# A nanobody against the glycine cleavage system H-like protein of Staphylococcus aureus

The target was the glycine cleavage system H-like protein from Staphylococcus aureus, possibly a single domain of it. Its site was an exposed strand with neighboring loops and a short helical patch.

Target sequence: MKKLANYLWVEKVGDLYVFSMTPELQDDIGTVGYVEFVSPDEVKVDDEIVSIEASKTVIDVQTPLSGTIIERNTKAEEEPTILNSEKPEENWLFKLDDVDKEAFLALPEA

Starting nanobody (VHH): DVQLVESGGGLVQPGGSLRLSCAASGRGFSDYYVGWFRQAPGKEREFIGAISPGGLIKYYALSEYGRFTISRDNSKNTLYLQMNSLRPEDTAVYYCAASGRIRELRGVRADYWGQGTLVTVSS

In silico complex, binder last:
């Protein structure tokens, strides 16, 4: 089941936790023009993961969960507008492992 | 209703750093977008940046990206602005504000405003 953490989707898929853009966040920031992942693999709550420059604003996205980043959507660094897509296979940001399940369950539901 | 009170303003030398605080009282601070604004003498109030209710997304004005960092601590009902590499042009009254929508803050509109704190950058 999905959680919604301040306009990011957070979904548990198997043992991994996938973070994705939402339509509301996409609307709030506009067309994405630059994406830079800025964290190491091991992260703690509130660490900055990615910086996104868009037509309306620059945002820094923090993780609501501690864990280990297994995968980043580095295609977005090459083709930033995929983060404006409605397709889940395009608009995802990063995947965490080693997440405390109770911390995930404490996040607001969608 | 939320009441907002800024603090931490003062005189600082060029190249220096300063951390502003905005203390919130009242109910529901954690449900709001909160942000920082400034108004230099003779200029309109301008948006610096904001942070989402849960703190996961920091928004910055395109012109202000780089030297300033916004953060919040919902357990203390407090919003912060860390300002580095300060310049005389940063001299202004700094305001915090709260709104249910980021679009309002980017448009220099808010449900609640603080009274402001003066920052002076001078030798």
């Amino acid at each position: 089941m999905k959680k919604l953490a301040n306009y990011l989707w957070v979904e548990k898929v198997g043992d991994l936790y996938v973070f994705s853009m939402t339509p509301e966040l996409q609307d709030d920031i506009g067309t994405v023009g630059y994406v830079e992942f800025v964290s190491p693999d091991e992260v703690k709550v509130d660490d900055e993961i990615v910086s996104i420059e868009a037509s309306k604003t620059v945002i820094d996205v923090q993780t609501p969960l501690s864990g280990t980043i297994i995968e980043r959507n580095t295609k977005a660094e090459e083709e930033p507008t995929i983060l404006n897509s409605e397709k889940p296979e395009e608009n995802w940001l990063f995947k965490l492992d080693d997440v405390d399940k109770e911390a995930f369950l404490a996040l607001p539901e969608a | 209703d939320v009441q907002l009170v800024e603090s931490g303003g003062g005189l600082v030398q060029p190249g220096g750093s300063l951390r502003l605080s905005c203390a919130a009282s009242g109910r529901g601070f954690s449900d709001y977008y909160v942000g920082w604004f400034r108004q230099a003498p003779g200029k309109e109030r301008e948006f610096i940046g904001a942070i989402s209710p849960g703190g996961l997304i920091k928004y910055y004005a395109l012109s202000e990206y780089g030297r300033f960092t916004i953060s919040r601590d919902n357990s203390k009902n407090t919003l912060y602005l860390q300002m580095n590499s300060l310049r005389p042009e940063d001299t202004a009254v700094y305001y915090c504000a709260a709104s249910g929508r980021i679009r309002e803050l980017r448009g220099v509109r808010a449900d609640y405003w603080g009274q402001g704190t003066l920052v002076t950058v001078s030798s």

Numbering runs sequentially along each chain, without an antibody scheme. At the start, the backbones of binder L56, K58 and Y60 paired with those of target Q62, D60 and V58. CDR2 also met target N6, L25 and I59, while CDR3 reached target D28 and K56.

All structures were predicted, and every outcome came from comparing computed interfaces, with nothing measured. Each trial applied one or two swaps to the best design so far, called the template, which was replaced only where stated.

## Trial 1: G100K/A110G

Neither G100 nor A110, both in CDR3, had steady contact with the target. The modelled interface was essentially unchanged. K100 and G110 also stayed out of contact, which probably explains why the added charge mattered little.

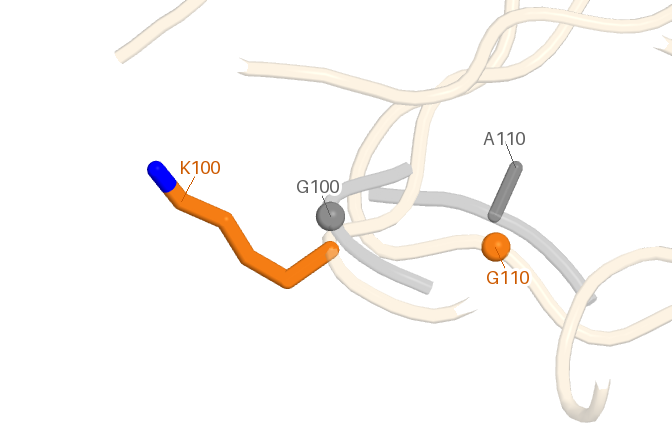
G100K/A110G, with old side chains in gray and new ones in orange; target residues, blue in other close-ups, are too distant to be drawn. Here and below, any dashes link polar atoms that lie close in one sampled model; the text follows the consensus of the predictions, so the two can differ.

## Trial 2: S52N

S52 in CDR2 rested against target N6. With asparagine there, the modelled interface deteriorated. N52 touched the same residue, so the contacts do not explain the loss, though the larger amide may fit less comfortably.

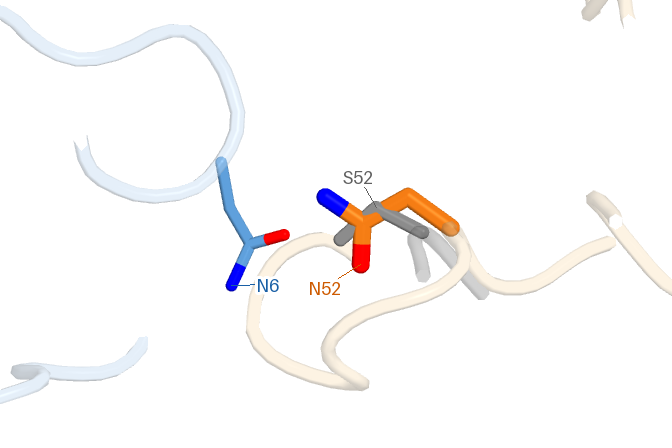
S52N beside target N6.

## Trial 3: R106F

R106 in CDR3 hydrogen-bonded to the backbone of target D28 and lay against target K56, another positive residue. The modelled interface improved greatly, and this variant became the template.

F106 gave up the hydrogen bond and settled against target T57. A neutral ring probably relieved charge repulsion while covering the threonine's methyl group. Any relief may have been partial, since binder R103 now approached target K56.

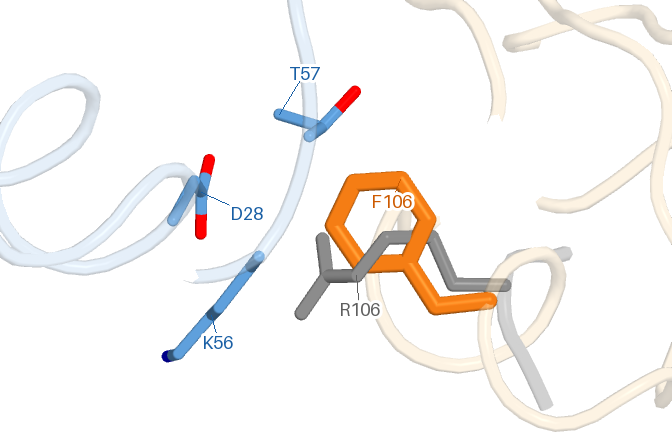
R106F with target D28, K56 and T57.

## Trial 4: Y33T/R109L

Y33 in CDR1 leaned on target Y7 and hydrogen-bonded to it, while R109 in CDR3 had no lasting contact. The pair improved the modelled interface, and both swaps joined R106F in the template.

T33 only grazed Y7, and L109 remained out of contact. Elsewhere, binder I57 reached target Y7, the G55 backbone bonded to target N6, and R103 formed a salt bridge with target D27. Removing the bulky tyrosine may have let CDR2 settle closer, but neither swap was tested alone.

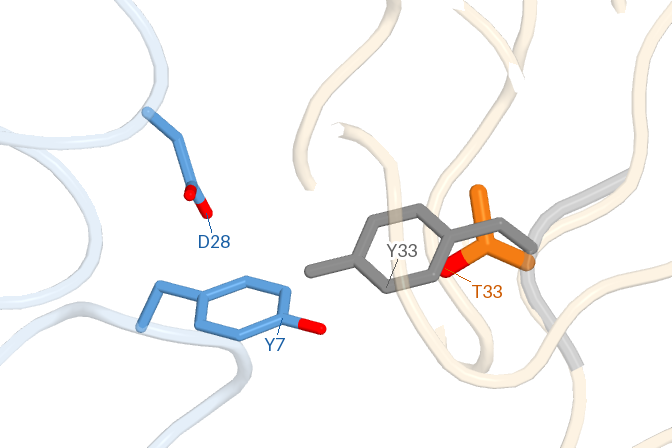
Y33T with target Y7 and D28.

## Trial 5: P53L

P53 in CDR2 made only glancing contact with target N6. The swap caused the modelled interface to deteriorate. L53 engaged N6 no further, and binder G54 and G55 lost their backbone hydrogen bonds to it. Proline's restricted backbone probably helps shape this turn.

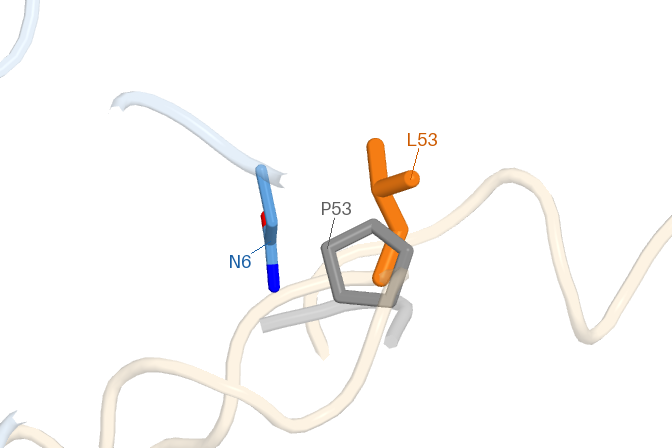
P53L near target N6.

## Trial 6: Y59H/G100A

Binder Y59 in CDR2 lay against target I59, and G100 just brushed target Y7. The modelled interface deteriorated sharply. H59 touched target T57 and I59, A100 had no steady partner, and binder I57 reached target V61. The smaller, more polar histidine may cover isoleucine less well, although G100A could have contributed.

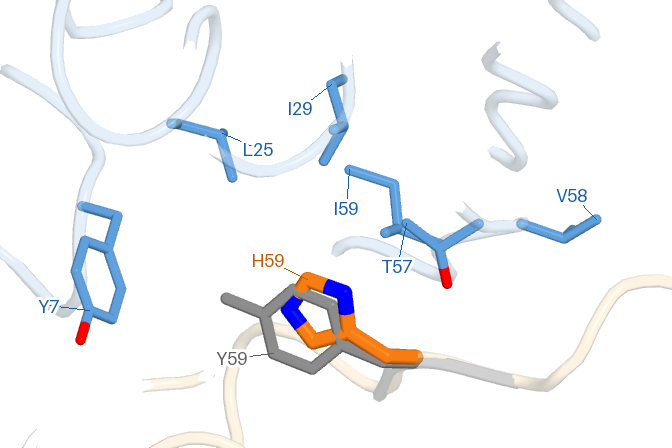
Y59H with target L25, I29, T57 and I59 among its neighbors.

## Trial 7: I57F/R103V

I57 in CDR2 nestled among target Y7, L25 and I59, while R103 in CDR3 formed salt bridges with target D27 and D28. A large deterioration of the modelled interface followed.

F57 kept those neighbors and added target N6, L8 and V61, while V103 merely rested on D28. Binder L56 reached target T63, but G55 lost its bond to N6. The ring may have displaced the loop despite touching more surface, though its effect cannot be separated from the lost salt bridges.

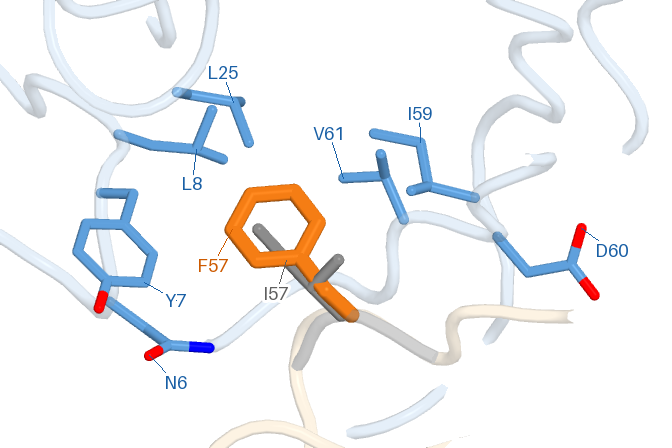
I57F among target N6, Y7, L8, L25, I59 and V61.

## Trial 8: I102V

I102 in CDR3 sat against target D28. The modelled interface held level. V102 kept the contact, suggesting that isoleucine's extra carbon contributed little.

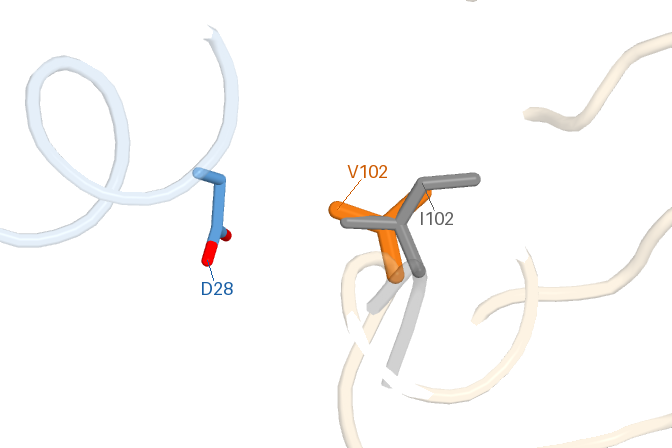
I102V beside target D28.

## Trial 9: R103K/E104D

R103 paired with the charges of target D27 and D28, and its CDR3 neighbor E104 had no stable contact. These swaps made no appreciable difference to the modelled interface. K103 touched both aspartates and kept the salt bridge to D27, but lay near the like charge of target K56. D104 stayed unengaged, and lysine appeared to be an adequate substitute for arginine.

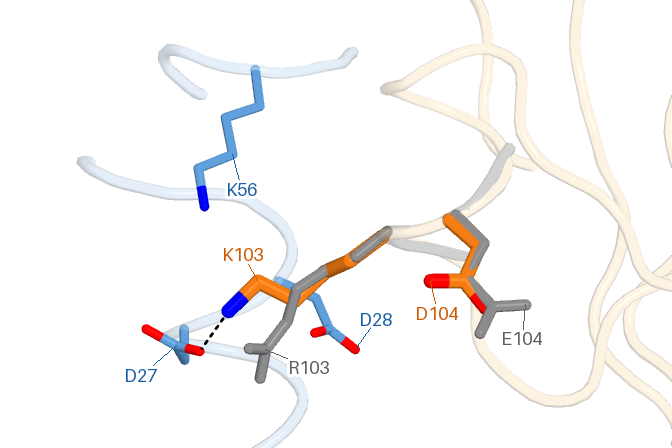
R103K/E104D with target D27, D28 and K56.

## Trial 10: E104D

Binder E104, with no regular target partner, was next shortened on its own. The modelled interface stayed about the same. D104 found no partner either, as expected for a conservative swap outside the contact surface.

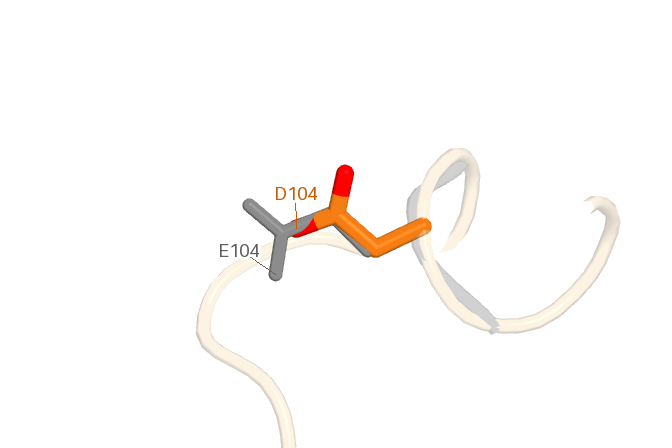
E104D, with no target residue close enough to be drawn.

## Trial 11: T33L/K58Y

T33 lightly touched target Y7, and K58 in CDR2 shared a backbone hydrogen bond with target D60. The modelled interface deteriorated severely. The nanobody could no longer be placed reliably, so new contacts could not be read. Added bulk at either position might be responsible.

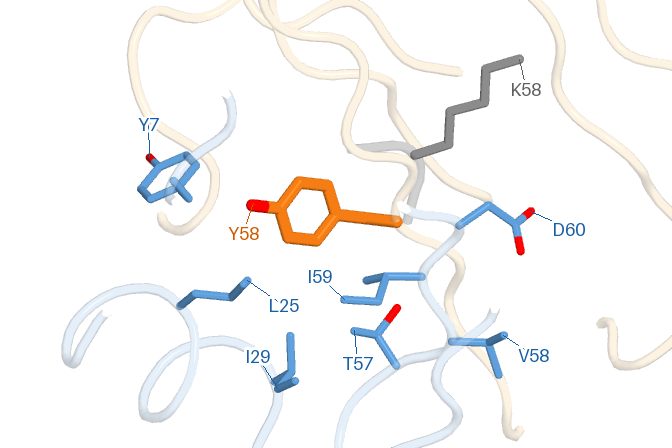
K58Y with nearby target residues, including V58, I59 and D60.

## Trial 12: T33S/I57Y

T33 skimmed target Y7, while I57 filled the space by target Y7, L25 and I59. Here the modelled interface deteriorated greatly, leaving no trustworthy binding arrangement. Together with the I57F variant, this suggests that an aromatic ring is too large at binder position 57, although both trials included another swap.

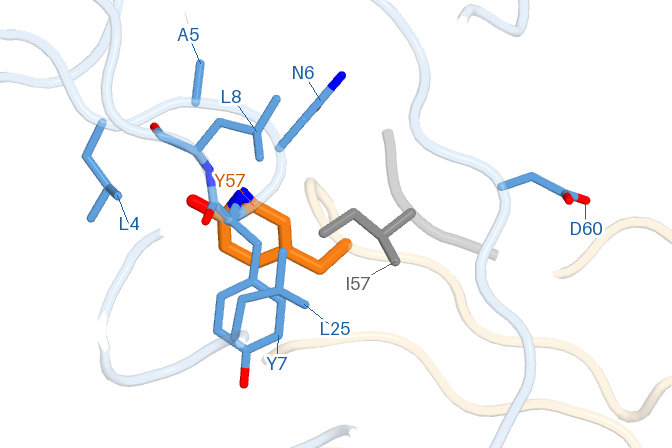
I57Y with nearby target residues, including N6, Y7, L8 and L25.

## Trial 13: K58H

Binder K58 held target D60 backbone to backbone. With histidine, the modelled interface was comparable to the template's. H58 retained that bond, and also touched and hydrogen-bonded to target Q62 without a net benefit. This position probably contributes mainly through its backbone.

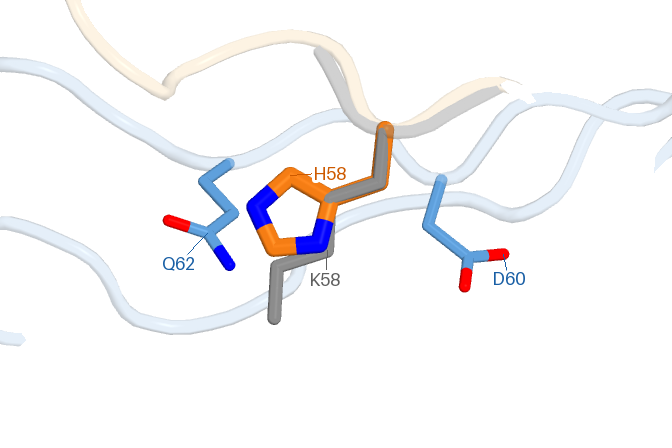
K58H with target D60 and Q62.

## Trial 14: Y59E

The ring of binder Y59 covered target I59. This single swap made the modelled interface deteriorate steeply, and the nanobody's placement became uncertain. Glutamate probably suits the spot poorly because it removes the ring and brings a charge, costly to strip of water, to a nonpolar surface.

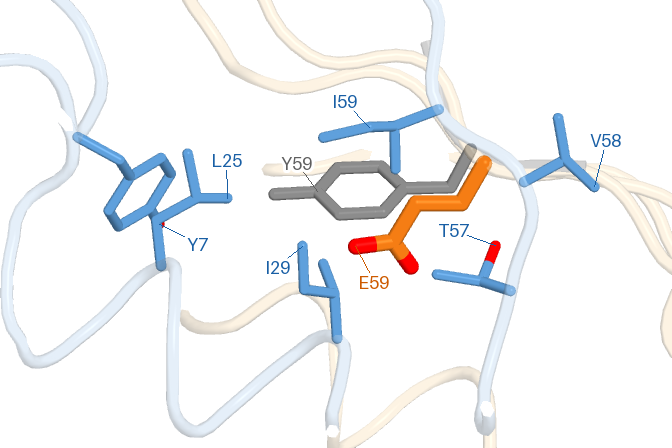
Y59E laid onto the template's pose, with target residues including L25, I29 and I59.

## Trial 15: L56E/Y59Q

L56 in CDR2 contacted target A5, N6, Q62 and P64 and paired with the Q62 backbone, while Y59 rested on target I59. The modelled interface deteriorated markedly.

E56 kept the backbone pairing but shifted to target N6 and L8, bonding to the Y7 backbone. Q59 touched target T57 and I59 and hydrogen-bonded to T57. Binder L62 reached target V58 and I102 reached Y7, but S52, G54 and G55 all lost their bonds to N6. The new polar contacts apparently could not replace nonpolar cover and the N6 network, though each swap's share is unknown.

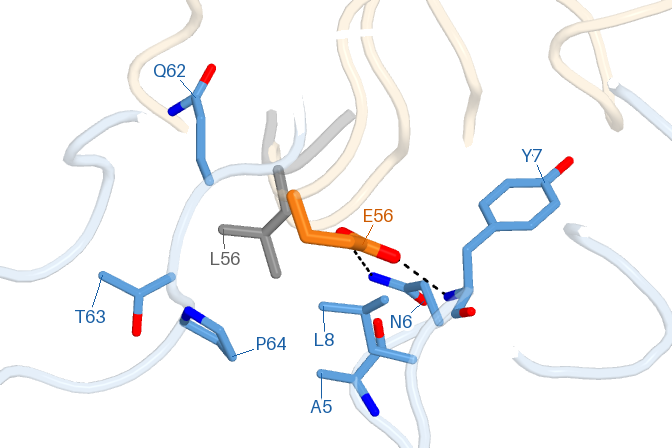
L56E among target A5, N6, Y7, L8, Q62 and P64.

## Trial 16: S52T/G55D

Binder S52 and the backbone of G55 both hydrogen-bonded to target N6. Swapping them brought a large deterioration in the modelled interface.

T52 kept its bond and touched target Y7, while the D55 backbone switched to target Q62. Binder P53 bonded to N6 in place of G54, I57 lost Y7, and Y59 gained target T57. The turn seems to have rearranged, perhaps because of threonine's branching, the loss of glycine's backbone freedom, or both.

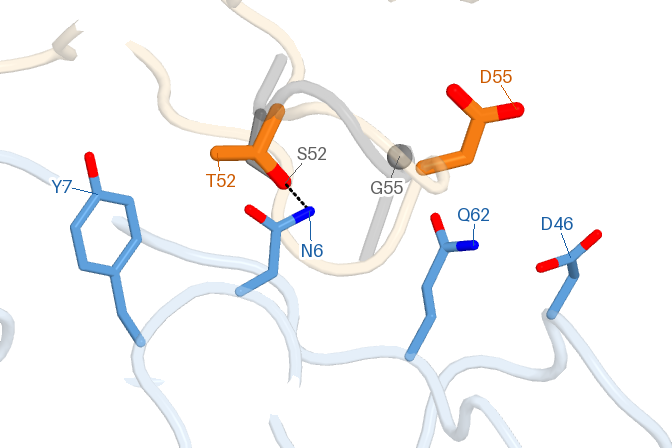
S52T/G55D with target N6, Y7, D46 and Q62.

## Trial 17: S52K/F106Y

S52 touched and hydrogen-bonded to target N6, and F106 lay across target K56 and T57. The modelled interface deteriorated heavily.

K52 left N6 for target Y7 and salt bridges with target E24 and D28. Y106 kept the ring's contacts and bonded to the D28 backbone. Binder Y59 gained target I29, while L56 lost target A5. Disruption by the long lysine seems the likelier cause, but F106Y was never tested separately.

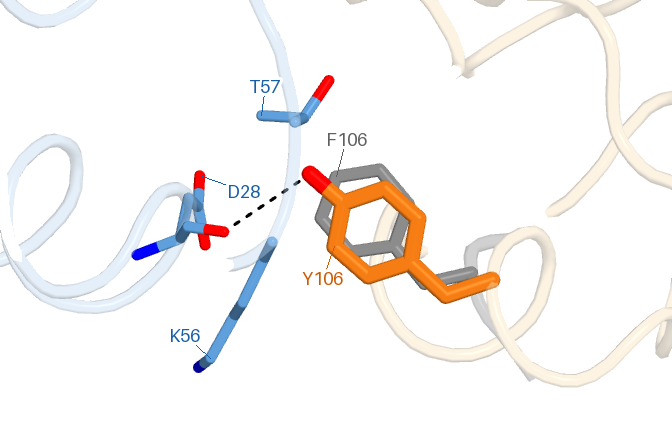
F106Y with target D28, K56 and T57.

## Trial 18: G55A

G55 in the CDR2 turn used its backbone to bond to target N6. Adding a methyl group made the modelled interface deteriorate. The A55 backbone bonded to target Q62 instead, as D55 had, which suggests that the geometry facing N6 favors glycine.

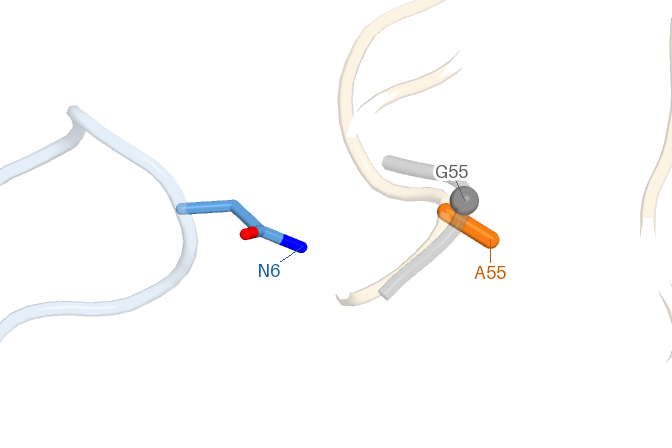
G55A beside target N6.

## Trial 19: R103A/L109R

R103 formed salt bridges with target D27 and D28, whereas binder L109 had no persistent contact. The modelled interface changed little. Neither new residue engaged the target, and G55 lost its bond to N6. The salt bridges therefore seemed dispensable, perhaps because water competes for those charges, although compensation by L109R cannot be excluded.

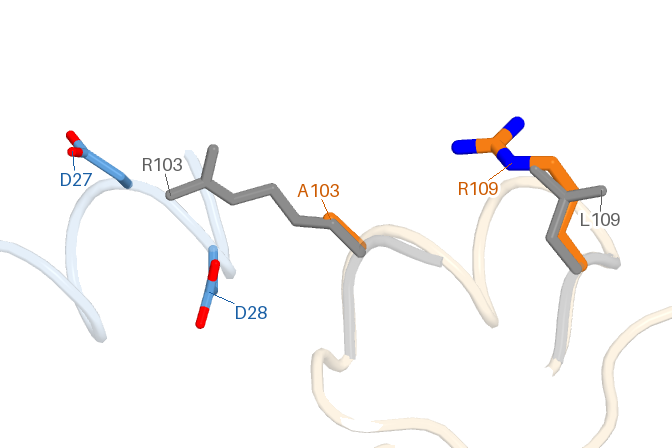
R103A/L109R with target D27 and D28.

## Final design: Y33T/R106F/R109L

The best design was the template established in trial 4. Its modelled interface was greatly improved over the start and was predicted with confidence.

Final sequence: DVQLVESGGGLVQPGGSLRLSCAASGRGFSDYTVGWFRQAPGKEREFIGAISPGGLIKYYALSEYGRFTISRDNSKNTLYLQMNSLRPEDTAVYYCAASGRIRELFGVLADYWGQGTLVTVSS

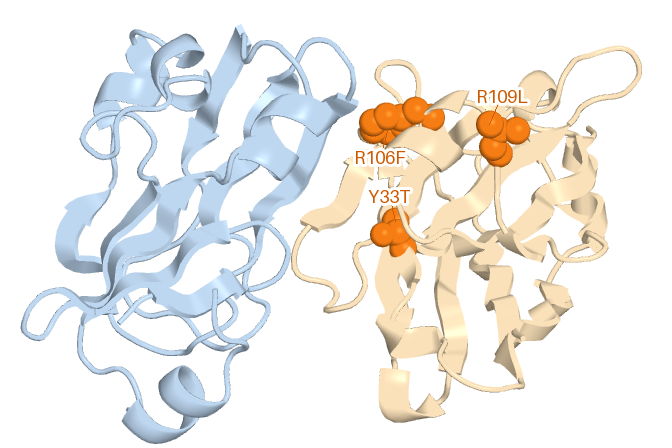
The final complex, with the target in pale blue, the binder in pale orange and side chains that differ from the start as orange spheres.

## What this target wants from a binder

The predictions favor a binder that pairs its backbone with target V58, D60 and Q62, here through Y60, K58 and L56, and lays largely nonpolar side chains alongside. These were leucine at binder position 56 by target A5 and P64, isoleucine at 57 by target Y7, L25 and I59, and tyrosine at 59 over target I59. The clearest single gain came from phenylalanine in place of arginine at 106, beside target K56 and T57.

Around target N6, they favor a compact turn of binder S52, P53, G54 and G55, possibly helped by the smaller threonine at 33. Binder positions 102 to 104 tolerated conservative swaps, and 58 accepted histidine.

The predictions argue against enlarging binder residues 52, 53 or 55 and against glutamate at 59. Less directly, paired swaps warn against other polar replacements at 59, a charge at 56 and aromatic rings at 57. Extra contacts, even salt bridges, did not rescue variants in which the fit of CDR2 was disturbed.